Side-chain chemistry of a nanobody against fucolectin-4-like

The site on fucolectin-4-like, a protein from cyprinoid fishes, posed a problem of mixed chemistry. Exposed isoleucine, leucine and phenylalanine side chains lay among acidic and basic residues and accessible backbone groups. A binder had to cover the nonpolar patches while leaving the nearby polar groups with partners or with access to water.

Target sequence: MLGSCTHTAGDNPWWRLALKEVHKVIRVSITNRGDCCAERIIGAQIRIGNSLANNGNSNELTAIFDFIQSGETKTFDFKPVKGRFVNIFLPGQGKYLTLCEVNVFAVKETPECSCVSN

Starting nanobody: EVQLVESGGGLVQPGGSLRLSCAASGVSIENSIIGWFRQAPGKGREFVATHINLGKFNRTNYADSVKGRFTISRDNAGNSVYLQMNSLRAEDTAVYYCLFVSFRDEDDLDSYQYWGQGTQVTVSS

The predicted pose of the binder on its target:
């Protein structure tokens, strides 16, 4: 019983979250499948930015996956990256990208006081 | 023509040490993930350790069961990976497999996972 997992198979599979507007993305957490094949996620990448070139997979590389235990959640904390597209990308032929939960933590830019500063 | 050859396994007493080696040919271990997995009789393949070295990303990860006892290392000049195993226990008995994950470059769009054929480690009195 896998719950709500996404499974993408094929060459260079990817997953994307499109934010309504540009945010500073600070954290992404991923839950790996709990049934089998936990090693398949090794080598997946988190790409964050504003471009859809190469399906969004050419944006800034912000994290790379090593191993996540079966059914466990890994949290990636990184230097804030501005973007509206958050991709998880597993390059290669004949790959399987399985993501059971993805949580993206992002904040809107906090304006400096534009009415009184400079 | 990519080959990964593990060596260094054997029979050892509890509390003893072994050093496993994995020699790679046909692929460079630079800019890759290297790792070790193990499989005990009647069980699935279990994570032991990985080391990522890709651009600015440099991270080592160990299974909780081996932290403080096992050390993964690499020798880029010799294109080889090592697993130093100290304070061995009976539950460390398994076939140990070397893992390489290479990444896409401009001439090859593939990401490859390569596994060795394994080396047996037996911890027994």

Residues were numbered sequentially along each chain, not by an antibody scheme. All structures and effects on binding were computed predictions, and none was measured.

At the start, the binder's Ile33 (CDR1) and framework residues Phe37 and Phe47 covered the region around target Ile42 and Phe67. CDR2 lay along target Leu61 to Asp66, and CDR3 reached target Pro91 and Lys95. Each variant was compared with the parent sequence, the best design up to that point, and replaced it only by ranking higher.

1. L54V+F57E, in CDR2, was predicted to be harmful. Binder Val54 still touched target Ile64, as leucine had. Binder Phe57 had lain across target Leu61, Thr62, Ala63 and Ile64, whereas glutamate reached only Ile64. Trading a broad ring for a carboxylate on this largely nonpolar strand was the likelier cause, although the substitutions were not separated.

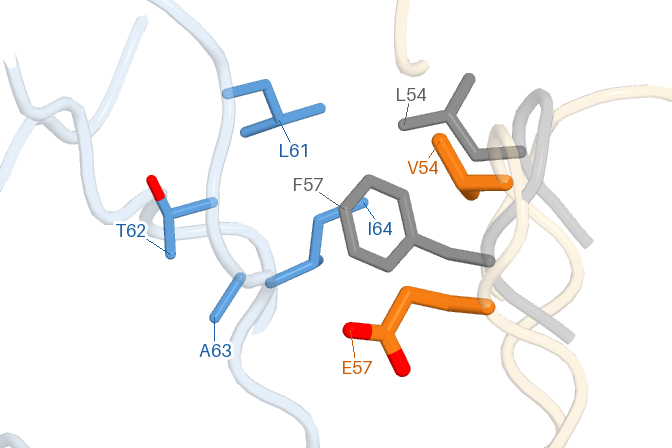
L54V+F57E beside target Leu61, Thr62, Ala63 and Ile64, with old side chains gray, new ones orange and target residues blue. Each close-up shows one of several predicted models, with close polar atoms joined by dashes; only those that persist from model to model count as bonds in the text.

2. V101Q, in CDR3, ranked lower. Binder Val101 had only grazed target Ile42 and Gly43, and glutamine did the same while also brushing target Lys95. These marginal contacts did not explain the loss.

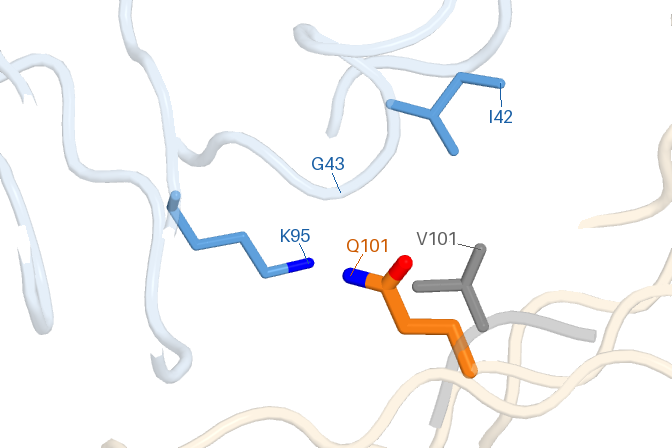
V101Q near target Ile42, Gly43 and Lys95.

3. I52L+L54V gave a predicted gain and was carried forward. Both CDR2 residues stayed against target Ile64, but binder Leu52 lacked isoleucine's contact with target Asp66, and binder Ser111 lost a hydrogen bond to the backbone of target Pro91. No new contact accounted for the gain. Since L54V appeared in an improved design here, suspicion in variant 1 fell more heavily on F57E.

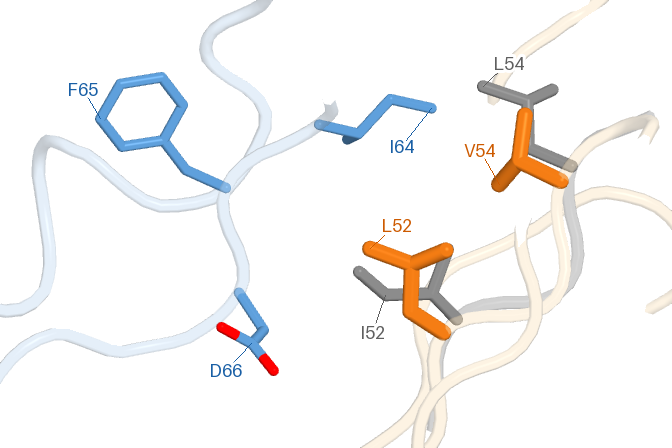
I52L+L54V beside target Ile64, Phe65 and Asp66.

4. With D110S+Q113R, predicted affinity was higher, and both CDR3 substitutions entered the parent sequence. Binder Asp110 had lacked a steady partner, while serine rested on target Pro91. Binder Gln113 had only skimmed the surface in the parent, while arginine hydrogen-bonded to the backbone of target Arg40 and Ile42, despite the like charge of target Lys95 nearby. Elsewhere, the backbones of binder Leu109 and Ser111 gained bonds to target Gln45 and Pro91, respectively. The added hydrogen bonds may have helped, but neither substitution could be credited alone.

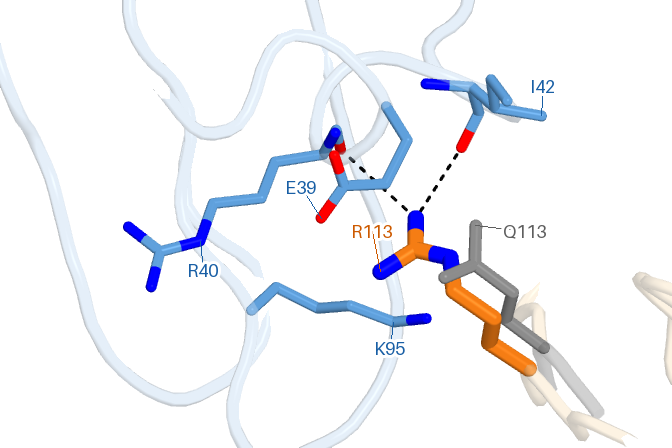
Q113R among target Glu39, Arg40, Ile42 and Lys95.

5. I33V+T50E produced a large predicted loss. Binder Val33 preserved the contact with target Ile42. In CDR2, Thr50 had scarcely reached target Asp66 and Phe67, whereas glutamate pressed against both and bonded to the Phe67 backbone. This crowded two carboxylates together, and their repulsion plausibly outweighed the new bond, though the smaller side chain at position 33 may have contributed.

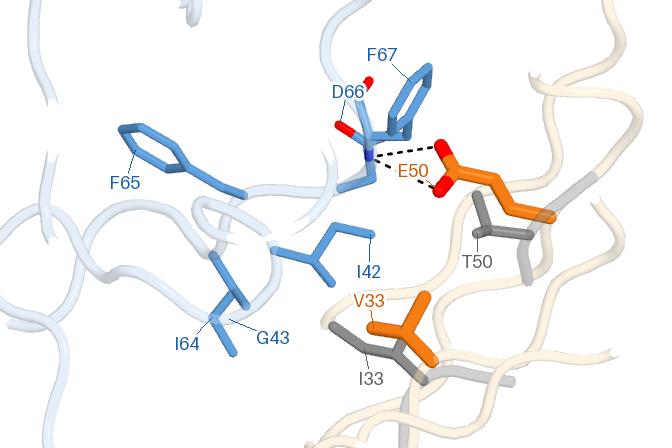
I33V+T50E with target Ile42, Asp66, Phe67 and their neighbours.

6. I33Y+L109I was predicted to be very harmful. Binder Tyr33 retained contact with target Ile42, reached target Asp66 and bonded to the backbone of target Phe67. In CDR3, Leu109 had both lain against target Gln45 and offered it a backbone hydrogen bond, while isoleucine made only glancing contacts elsewhere. Either the bulkier ring or the β-branched isoleucine could have disturbed the fit. As in variant 5, new contacts did not guarantee a better prediction.

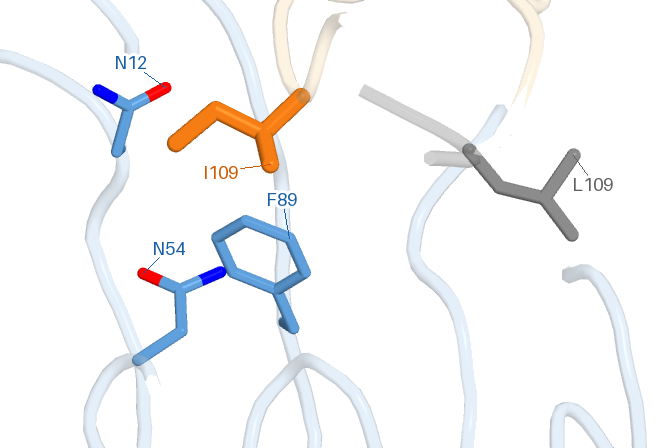
L109I near target Asn12, Asn54 and Phe89, with the old binder laid onto the new pose.

7. S111A lowered predicted affinity. Binder Ser111 had bonded to target Lys95 through both its hydroxyl and its backbone, and to target Pro91 backbone to backbone. Alanine kept only the backbone bond to Lys95, and binder Ser110 came away from Pro91. Because only a hydroxyl was removed, that group probably served both as a bonding partner and as a support for the local shape of CDR3.

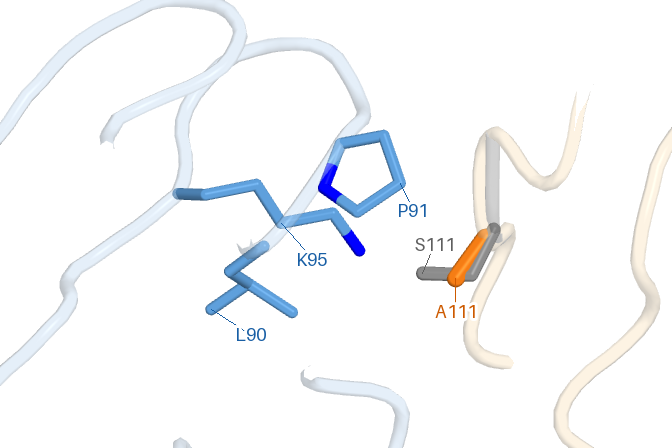
S111A beside target Leu90, Pro91 and Lys95.

8. S110R was predicted to be harmless, but brought no gain and was not kept. Binder Ser110 had touched target Pro91, and arginine extended that contact to target Gly92 without forming a salt bridge. Tolerance of so different a side chain suggested a position with room to spare.

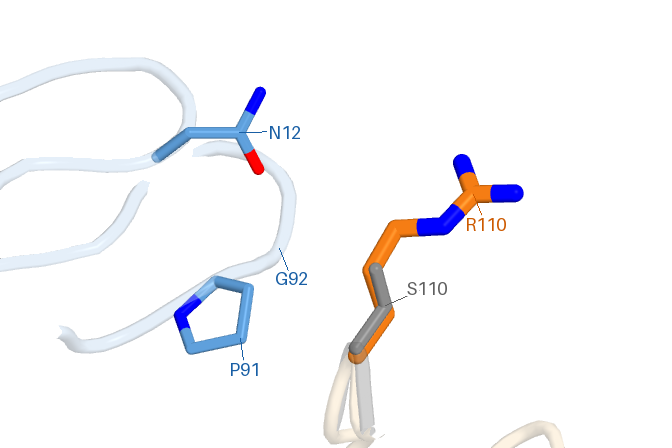
S110R near target Asn12, Pro91 and Gly92.

9. D108Y ranked higher and joined the parent sequence. Binder Asp108, in CDR3, had made no lasting contact. Tyrosine lay against target Leu61, and its backbone bonded to target Gln45, which binder Leu109 released. The backbone of binder Asp107 also gained a bond to target Arg47. Covering an exposed leucine with an aromatic ring, together with this reseating of the loop, was a reasonable explanation.

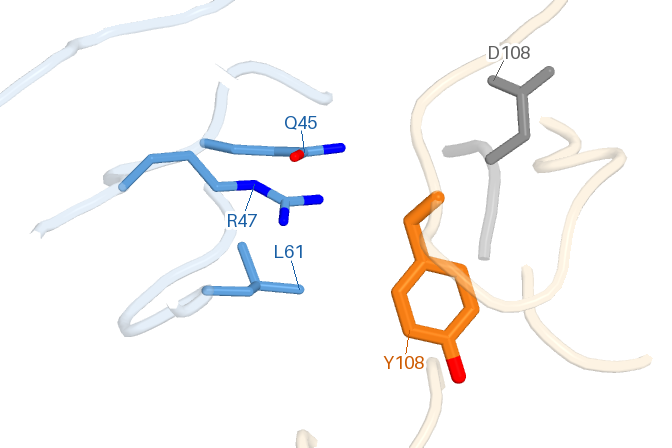
D108Y beside target Gln45, Arg47 and Leu61.

10. V54G+S111D led to a predicted loss. Glycine gave up the contact of binder Val54 with target Ile64. Binder Asp111 formed a salt bridge with target Lys95 in place of serine's packing and hydrogen bond at target Pro91, and the backbone bonds from binder Asp107 and Tyr108 disappeared. Neither that bridge nor another, from binder Lys56 to target Glu60, appeared to compensate, but the blame could not be divided between the substitutions.

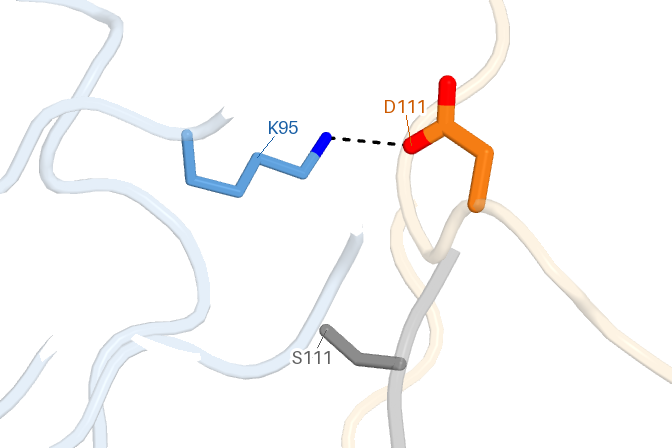
S111D beside target Lys95, with the old binder laid onto the new pose.

11. For F57M+R113H, predicted affinity was lower. Binder Met57 covered most of the strand that phenylalanine had, but missed target Thr62. Binder Arg113 had bonded to the backbone of target Glu39, Arg40 and Ile42, whereas histidine kept the Ile42 bond and added one to target Lys95. A flexible methionine may have been a poorer cover than a flat ring, although histidine's share remained unknown.

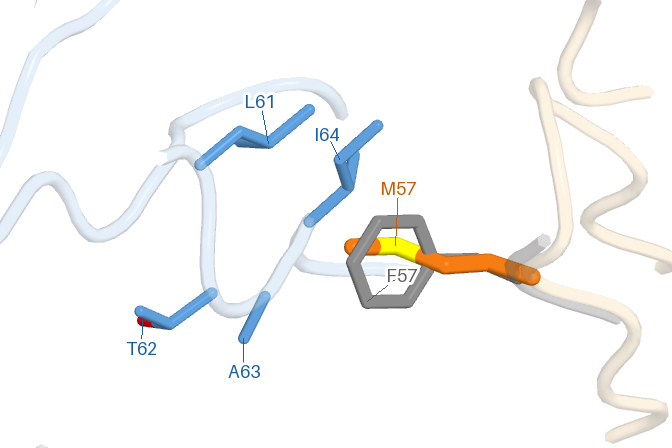
F57M over target Leu61, Thr62, Ala63 and Ile64.

12. L52P was predicted to be harmful. Binder Leu52 had rested on target Ile64 and Asp66, while proline hardly reached Asp66. Binder Thr50 gained a bond to that aspartate, but binder Arg59 lost both its salbridge partner Asp66 and its bond to the target Ile64 backbone. Proline restricts the main chain and lacks an amide hydrogen, so it probably distorted CDR2 beyond its own position.

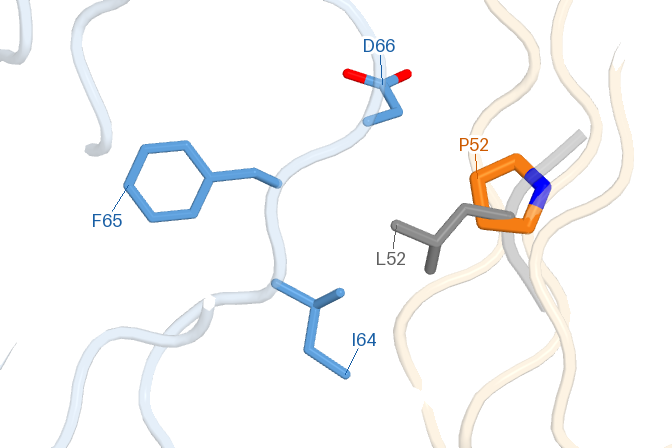
L52P beside target Ile64, Phe65 and Asp66.

13. R59P+S111R ranked far lower. Proline removed binder Arg59's salt bridge with target Asp66 and its bond to the target Ile64 backbone. Binder Arg111 still touched target Pro91, but bonded to the backbone of target Ile42 instead and brought a positive charge close to target Lys95. Lost attraction in CDR2 and added repulsion in CDR3 could both have contributed.

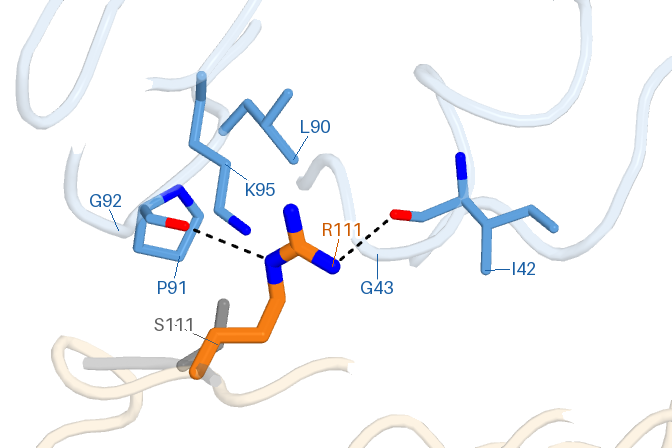
S111R among target Ile42, Pro91, Lys95 and their neighbours.

14. S110L+R113K left predicted affinity about the same, and the parent sequence stood. Binder Ser110 had only brushed target Pro91, and leucine found no steady partner. Binder Lys113 made none of arginine's bonds to the backbone of target Glu39, Arg40 and Ile42. Those bonds therefore seemed less important than variant 4 might have suggested.

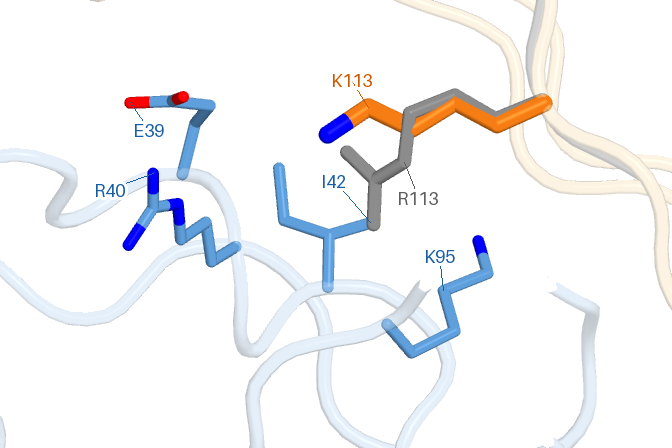
R113K near target Glu39, Arg40, Ile42 and Lys95.

15. L109T+R113N was predicted to be neutral and was not adopted. Binder Thr109 touched target Phe89, as leucine had, so a smaller, more polar residue apparently sufficed. Binder Asn113 lost arginine's bonds to the target backbone and merely grazed target Lys95, again without evident cost.

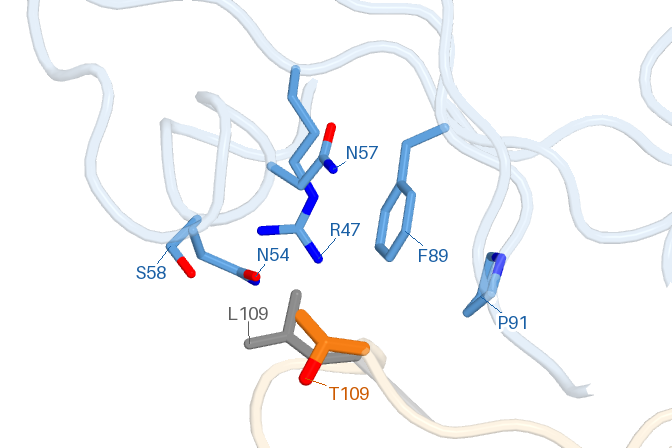
L109T with target Phe89, Pro91 and surrounding residues.

16. R113D alone ranked about level with the parent sequence, which was retained. Binder Asp113 exchanged arginine's bonds to the target backbone for a salt bridge with target Lys95. Turning a like-charge pair into an attractive one gave no net benefit, perhaps because water screened the charges or because the gains and losses cancelled.

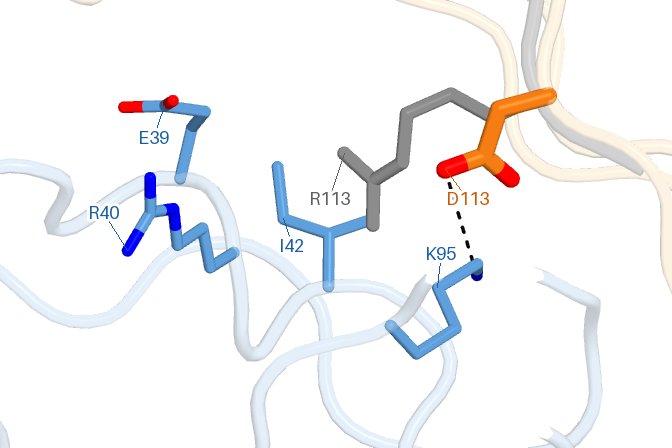
R113D among target Glu39, Arg40, Ile42 and Lys95.

17. L109T+R113D brought neither a predicted gain nor a loss, and was not kept. Binder Thr109 maintained leucine's contact with target Phe89, and binder Asp113 again paired with target Lys95 in place of arginine's bonds to the backbone. Substitutions tolerated in separate variants were thus also tolerated together.

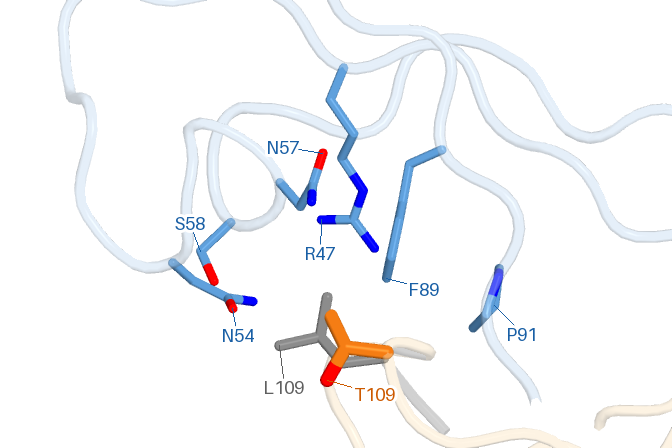
L109T near target Arg47, Phe89, Pro91 and their neighbours.

The best design was variant 9, which carried I52L+L54V+D108Y+D110S+Q113R. It ranked far higher than the starting nanobody, and its interface was predicted with confidence.

Final sequence: EVQLVESGGGLVQPGGSLRLSCAASGVSIENSIIGWFRQAPGKGREFVATHLNVGKFNRTNYADSVKGRFTISRDNAGNSVYLQMNSLRAEDTAVYYCLFVSFRDEDYLSSYRYWGQGTQVTVSS

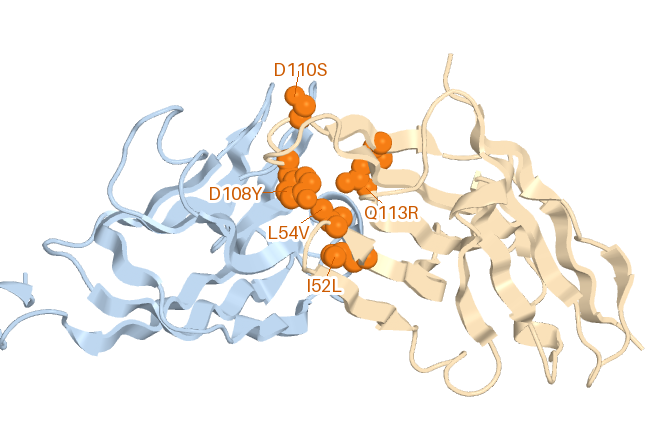
The final complex, with the target pale blue, the binder pale orange and side chains that differ from the start as orange spheres.

Overall, the predictions favored nonpolar cover for the target strand from Leu61 to Ile64, with aromatic rings at binder positions 57 and 108 and aliphatic side chains at 52 and 54. Tyr108 had the clearest support, as the only gain from a single substitution. Binder Ile33, Phe37 and Phe47 covered target Ile42 and Phe67, although Ile33 was never varied alone and the phenylalanines were never varied at all.

Among the binder's polar residues, the predictions favored the small hydroxyl-bearing Ser111 beside target Pro91 and, on less direct evidence, Arg59 opposite target Asp66. They preferred valine to glutamine at binder position 101 for no evident reason. Binder positions 110 and 113 accepted varied sizes and charges, and 109 accepted threonine. The changes to avoid, several seen only in pairs, were proline at binder position 52 or 59, an acid next to target Asp66, a charged residue at binder position 111, and any stripping of the nonpolar cover from target Ile64 and its strand.